The target is a glycosyltransferase from Geobacteraceae, with this sequence: MKRALAIFAKTPIPGLVKTRLSPPLSLQQGAELYRCMLLDTIARVQKLNADTVLFYEGESDFFHKSAPHSTLMRQHDGGLGTRLEQAFDQLAQLGYDSSVVIGSDAPDLPLVYLEDAFARLEGGSDTVFGPASDGGYYLVGVRGGVGSIFQGIPWSTAKVLETSLKQAQASGFSSTLLPPWYDVDSYQDLLRPGLSDPLNGAPLTRSFLAHLCPETLAQTADAV

The starting design is a helical minibinder of 87 residues: MSPMERAAEAWKRYILELIALMTGEQIEAFIRWVEGIIRLLERPDEQYRYEVEAFAREFGVSVEEAREFKKSLLRWLLERLREARRR

This is the structural model for those sequences.
Amino acid sequence: MKRALAIFAKTPIPGLVKTRLSPPLSLQQGAELYRCMLLDTIARVQKLNADTVLFYEGESDFFHKSAPHSTLMRQHDGGLGTRLEQAFDQLAQLGYDSSVVIGSDAPDLPLVYLEDAFARLEGGSDTVFGPASDGGYYLVGVRGGVGSIFQGIPWSTAKVLETSLKQAQASGFSSTLLPPWYDVDSYQDLLRPGLSDPLNGAPLTRSFLAHLCPETLAQTADAV
Amino acid sequence: MSPMERAAEAWKRYILELIALMTGEQIEAFIRWVEGIIRLLERPDEQYRYEVEAFAREFGVSVEEAREFKKSLLRWLLERLREARRR
Repeated sequence: MKRALAIFAKTPIPGLVKTRLSPPLSLQQGAELYRCMLLDTIARVQKLNADTVLFYEGESDFFHKSAPHSTLMRQHDGGLGTRLEQAFDQLAQLGYDSSVVIGSDAPDLPLVYLEDAFARLEGGSDTVFGPASDGGYYLVGVRGGVGSIFQGIPWSTAKVLETSLKQAQASGFSSTLLPPWYDVDSYQDLLRPGLSDPLNGAPLTRSFLAHLCPETLAQTADAV
Repeated sequence: MSPMERAAEAWKRYILELIALMTGEQIEAFIRWVEGIIRLLERPDEQYRYEVEAFAREFGVSVEEAREFKKSLLRWLLERLREARRR
């Protein structure tokens, strides 16, 4: 079984990533946090028995320098549904039997959840989803030939997972769910204990959070 | 040493260097945060329960063993922070 683990990522440009962290972070700090999270994600997935593919948006030079051992592909223009369909189509055309797509917003995503995703697809599930707390998903995977289920999804709503499951069922595809996990998007998300866990697989993110300036640390402490 | 123990020893060396650079105000904030995490380990919400379960699976230990190891490590940290506060 040939496995692809794809990461959707953006070039970490101040003002274009993690802007909901500002305030209290500066736009530069938000971009650096995103960079740390992305590099931690890349390092974690390289431990899988799977080919790593980066579907990027933005400047390719950053990714050539930062992920020299990953295959790089530019995301297609359009909405997320189009981007997912095209990504899965490209992976199927490259001969992958099982393909899993994750974002770059969960730097401490457990490696065992990624392995579970492939095990479910290899065990005969047509699709697999990792539920996010906002009604979307942090992970979606498909067996080859299942890339068309992303039409009509109300992206950026609490109905994304529910609608995706209904679309899969309507197309005759089976689905399984992984345990939930949690994205880092707003300042409150930075307080999640797992991001500072001494033994998590996200050392760059952990180090960044530990070195935030005293002004930022005071705001973080008040929010706990 | 187990992989869990090796990771913890590396982290301890790193965190001691960080504490040495902290102001008293930063130390106080860090103490409050560590105390909050210890409370979550004792009475976890749904989110933190999944985090502890994932940790246990990654290191091949039971959930109870994972919880106790994480608590012991955070208590060690809390004592180091309290020592730094007294200086």

The site spans loops and helices of the target, mainly D108 to D116, P179 to Y182, L191 to N200 and R206 to V224, where prolines and other nonpolar residues lie among charged ones. All structures and binding effects described here are predicted by computation, and none is measured in a laboratory. Each step makes one or more replacements in the template, the best binder so far, and is judged against it.

What does E58R, in binder helix 3, do?

It is predicted to weaken binding. Binder E58 only grazes target V112, and the arginine variant cannot be placed reliably on the target. The charge reversal may matter, but so faint a contact does not explain the loss. The starting design remains the template.

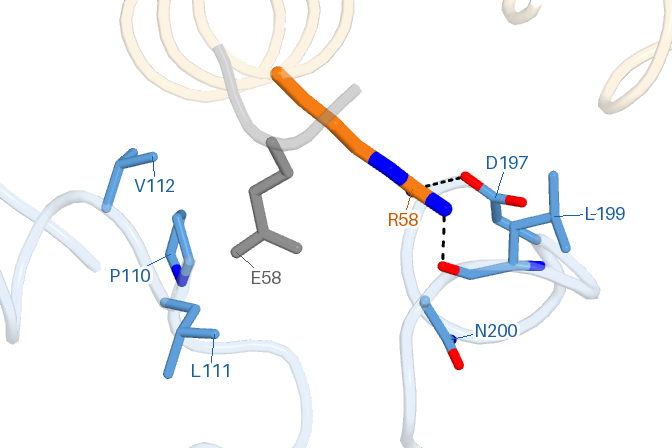
E58R near target P110, L111 and V112, with the old side chain gray, the new one orange and target residues blue. Only one of the repeated predictions is pictured each time, with dashes for its possible hydrogen bonds; the text counts only contacts that most of the models share.

How does F55N/F59W, also in helix 3, fare?

Predicted affinity is lower, and the pair is dropped. Binder F55 rests against target L199, while F59 has no lasting contact. The variant's position is uncertain, so the cost could come from the small polar asparagine, the bulky tryptophan or both.

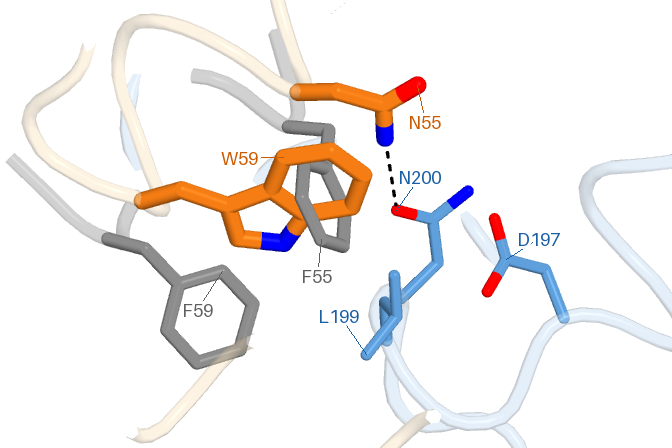
F55N/F59W with target D197, L199 and N200.

What follows from A8I/E51L, in helices 1 and 3?

Computed binding goes down, so neither is kept. Binder A8 just brushes target L199. Binder E51, though near the like-charged target D108, lies against W181, forms a salt bridge with R192 and hydrogen-bonds to the G194 backbone. Leucine can make neither polar interaction, a plausible cause, but the variant has no dependable placement and A8I may contribute.

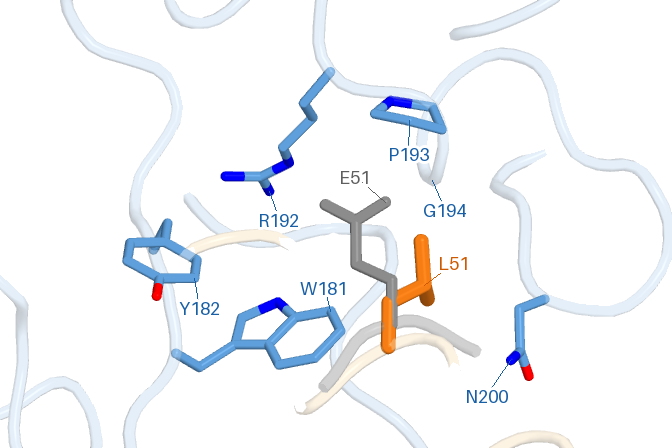
E51L with target W181, R192 and G194.

What is the effect of E46F/E58L in helix 3?

The modelled interaction gets weaker, and the template stands. Binder E46 makes no consistent contact and E58 hardly reaches target V112. Two acidic side chains become nonpolar, but the new contacts are unresolved and the old ones offer no explanation.

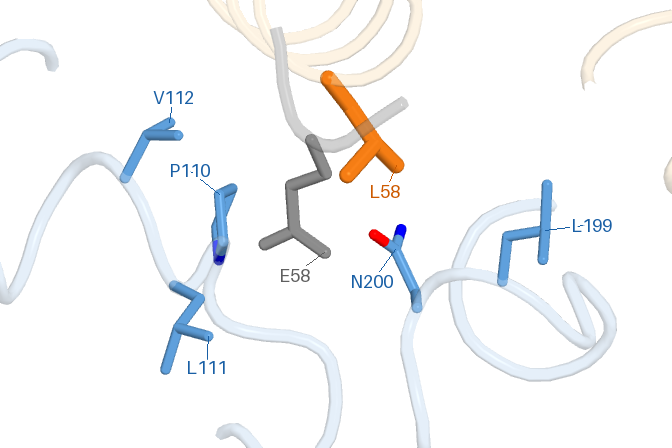
E58L with target P110, L111 and V112.

How does the complex respond to I37M/F55I, in helices 2 and 3?

The pair is predicted to destabilize it and is set aside. Binder I37 and F55 sit against target P193 and L199, respectively. Both replacements stay nonpolar, so shape may be at issue, though there is no trustworthy arrangement to inspect.

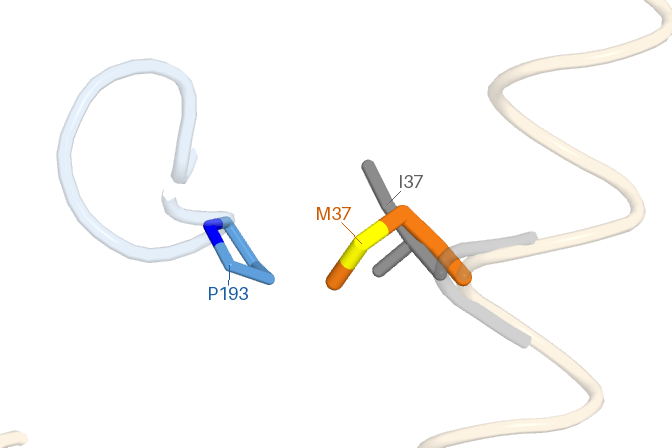
I37M with target P193, the variant overlaid on the template's pose.

What happens with A29Y in helix 2?

Predicted affinity is lower, so alanine stays. Binder A29 lightly touches target L217. A large ring may not fit there, but this is conjecture because the variant's binding mode is unclear.

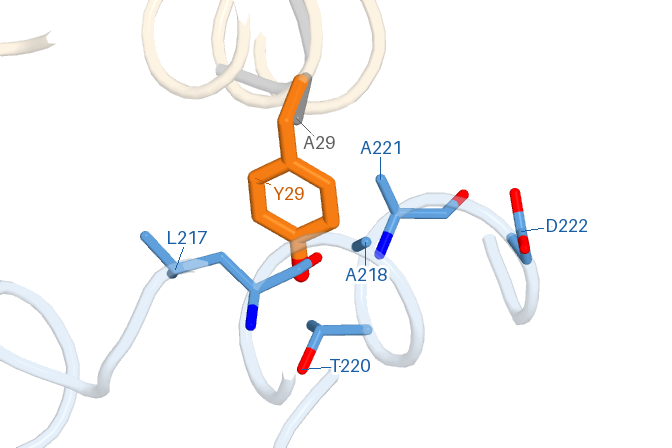
A29Y with target L217, A218 and A221, the variant superimposed on the template's pose.

And Y50W, in helix 3?

It is predicted to weaken binding and is not retained. Binder Y50 lies against target P179 and P180, and aromatic rings often pair well with prolines. The larger tryptophan may match them less well, although where it would sit is unknown.

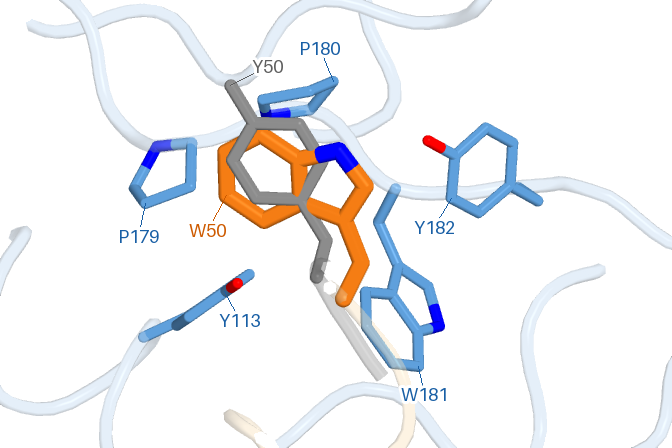
Y50W with target P179, P180 and W181, the variant laid over the template's pose.

What comes of F55R in helix 3?

Computed binding goes up sharply, and this variant becomes the template. Where binder F55 leaned on target L199, R55 meets N200 and hydrogen-bonds to the backbone of D108. Arginine's long reach and hydrogen-bonding tip probably supply an anchor that phenylalanine, isoleucine and the shorter asparagine cannot, outweighing the nearby positive charge of target R44.

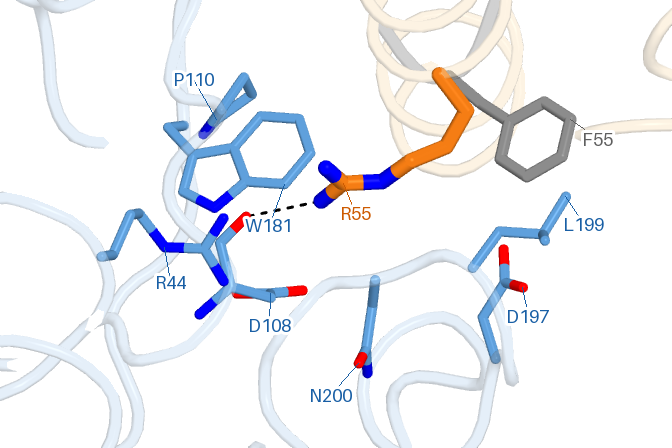
F55R with target R44, D108, L199 and N200.

How does E58G affect this template?

The modelled interaction gets much weaker, so glutamate stays. With R55 present, binder E58 now fits against target P110 and V112 and hydrogen-bonds to the L111 backbone. The glycine variant has no reliable placement; it presumably forfeits these contacts and may also loosen helix 3.

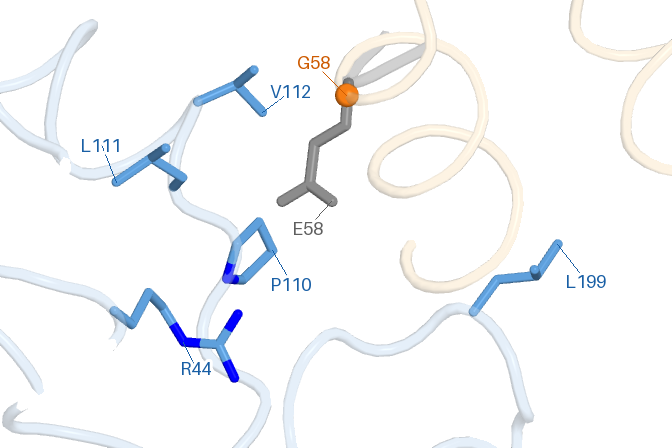
E58G with target P110, L111 and V112.

What does I37V do in helix 2?

It is predicted to strengthen binding and is carried forward. Binder residue 37 touches target P193 both before and after, so the contacts do not explain the gain. Valine, one carbon smaller, may simply settle more easily against the proline.

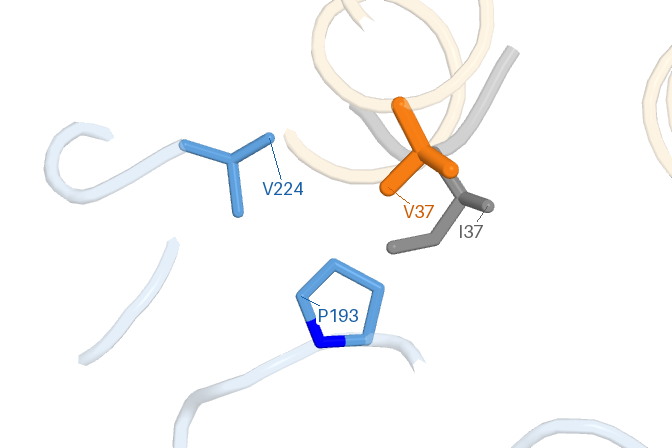
I37V with target P193 and V224.

Where does V37M/R57M, in helices 2 and 3, lead?

Predicted affinity is far lower, and the template is unchanged. Binder V37 contacts target P193, while binder R57 lies along target V112 and forms a salt bridge with D116. Neutral methionine cannot keep that bridge, but the variant's orientation is uncertain and either replacement could be responsible.

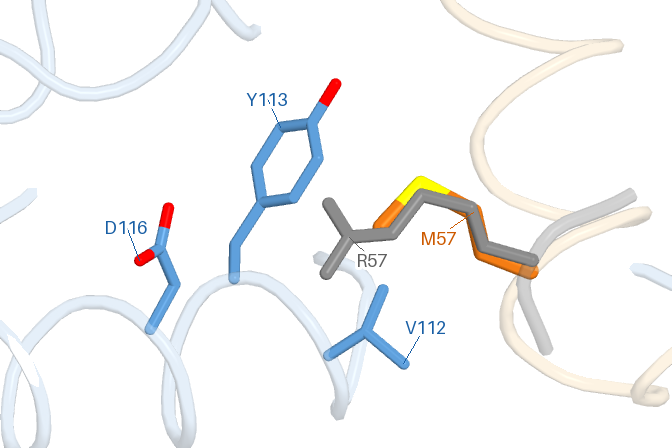
R57M with target V112, Y113 and D116.

What about Y14E/G36Y, in helices 1 and 2?

The pair is predicted to stabilize the complex, and both join the template. Binder Y14, hydrogen-bonded to target S207 at the start, by now only skims S207, A210 and H211. E14 restores a hydrogen bond to S207 and presses against H211. Binder Y36 covers target V224, which glycine scarcely reached. Either closer fit could account for the gain.

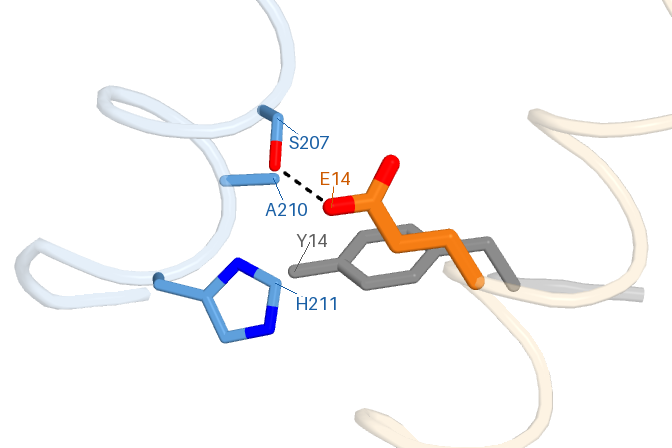
Y14E with target S207, A210 and H211.

How does Y50A/E51Y in helix 3 turn out?

Computed binding goes down steeply, and the pair is discarded. Binder A50 gives up the contact with target P179 and P180, merely brushing Y113 and W181. Binder Y51 touches target W181, G194, D197 and N200, trading the hydrogen bond to the G194 backbone for one to D197. Elsewhere, binder E58 and L73 lose their packing against target P110 and P198, respectively, suggesting that the pair shifts the wider interface.

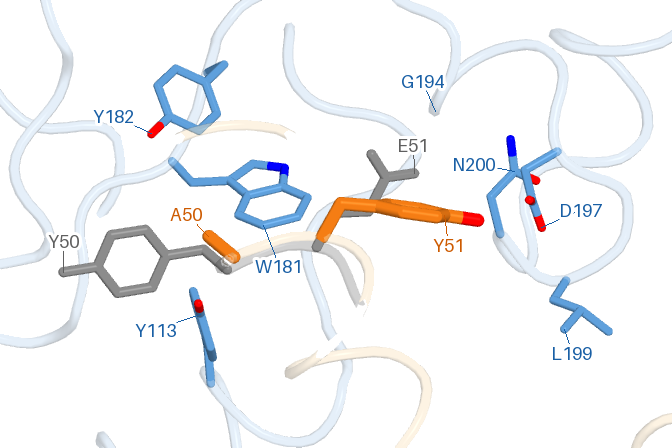
Y50A/E51Y with target Y113, W181, G194 and D197.

What results from A8F/R55P, in helices 1 and 3?

The pair is predicted to weaken binding greatly and is not adopted. Binder residue 8 meets target P198 either way, but P55 loses arginine's hold on target D108, L199 and N200. Binder E14 parts from target S207, and binder Q47 leaves target R192 while gaining a backbone hydrogen bond to Y182. Proline, which also disrupts helices, is the likelier cause, though it is not tested alone.

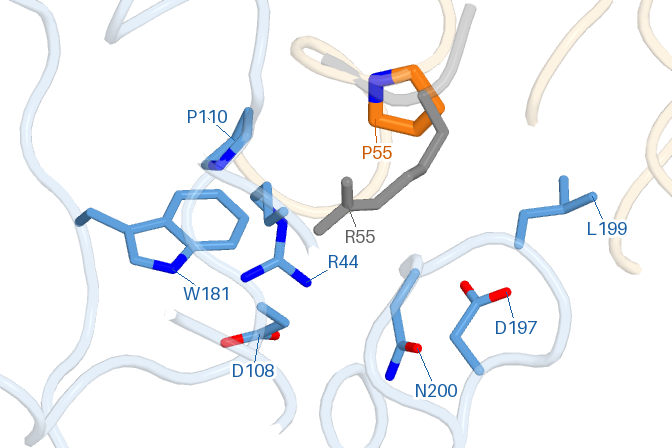
R55P with target D108, L199 and N200.

What does E58K bring to helix 3?

Predicted affinity is much lower, so binder E58 remains. The lysine variant cannot be positioned with confidence. Glutamate probably accepts its hydrogen bond from the backbone of target L111, a role that lysine cannot fill, any more than arginine, leucine or glycine can.

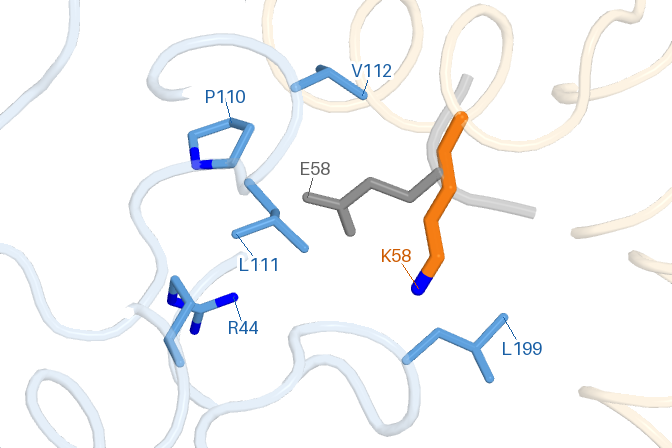
E58K with target P110, L111 and V112.

How does Y36K in helix 2 compare?

Computed binding is about the same, and the template keeps tyrosine. Both binder side chains rest against target V224, so the carbon chain of lysine seems to serve as well as a ring.

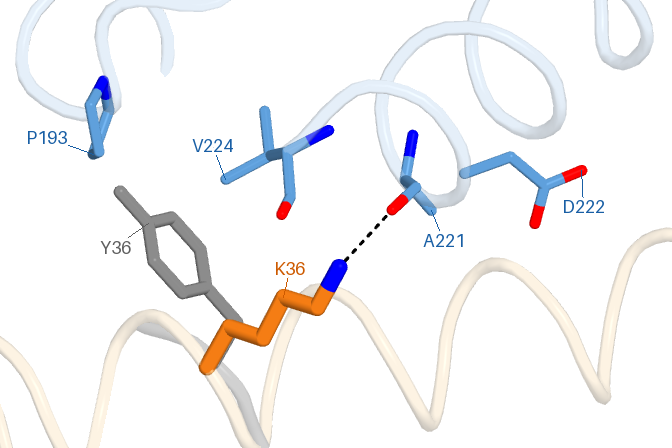
Y36K with target A221, D222 and V224.

The best design overall carries Y14E/G36Y/I37V/F55R, and its predicted affinity is far higher than that of the start. Its sequence is: MSPMERAAEAWKREILELIALMTGEQIEAFIRWVEYVIRLLERPDEQYRYEVEARAREFGVSVEEAREFKKSLLRWLLERLREARRR

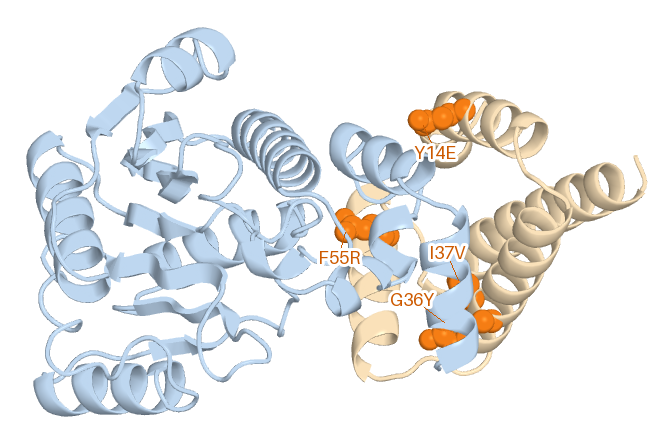
The whole final complex, with the target pale blue, the binder pale orange and the Y14E/G36Y/I37V/F55R side chains as orange spheres.

Against this target, the predictions favor a binder whose helix 3 hydrogen-bonds to the target backbone. Arginine at binder position 55, reaching target D108, has the clearest support, along with glutamate at 58 for target L111. Glutamate at 51 for target G194 and arginine at 57 for the salt bridge to target D116 also appear useful, though both are changed only in pairs. At binder position 50, tyrosine is preferred to tryptophan against target P179 and P180.

On helix 2, the predictions favor compact side chains at 37 and 29: valine against target P193, and alanine near target A218. Glutamate at binder position 14, facing target S207 and H211, is favored together with a side chain at 36 that reaches target V224, whether tyrosine or lysine. Binder W11, W33, K70 and L73 also contact the target between P193 and L199, but their preferences are untested.

The predictions disfavor glycine or a positive charge at binder position 58 and added bulk at 29 or 50. Less certainly, since these come only in pairs, they argue against methionine at 37 or 57, alanine at 50, leucine or tyrosine at 51, and asparagine, isoleucine or proline at 55.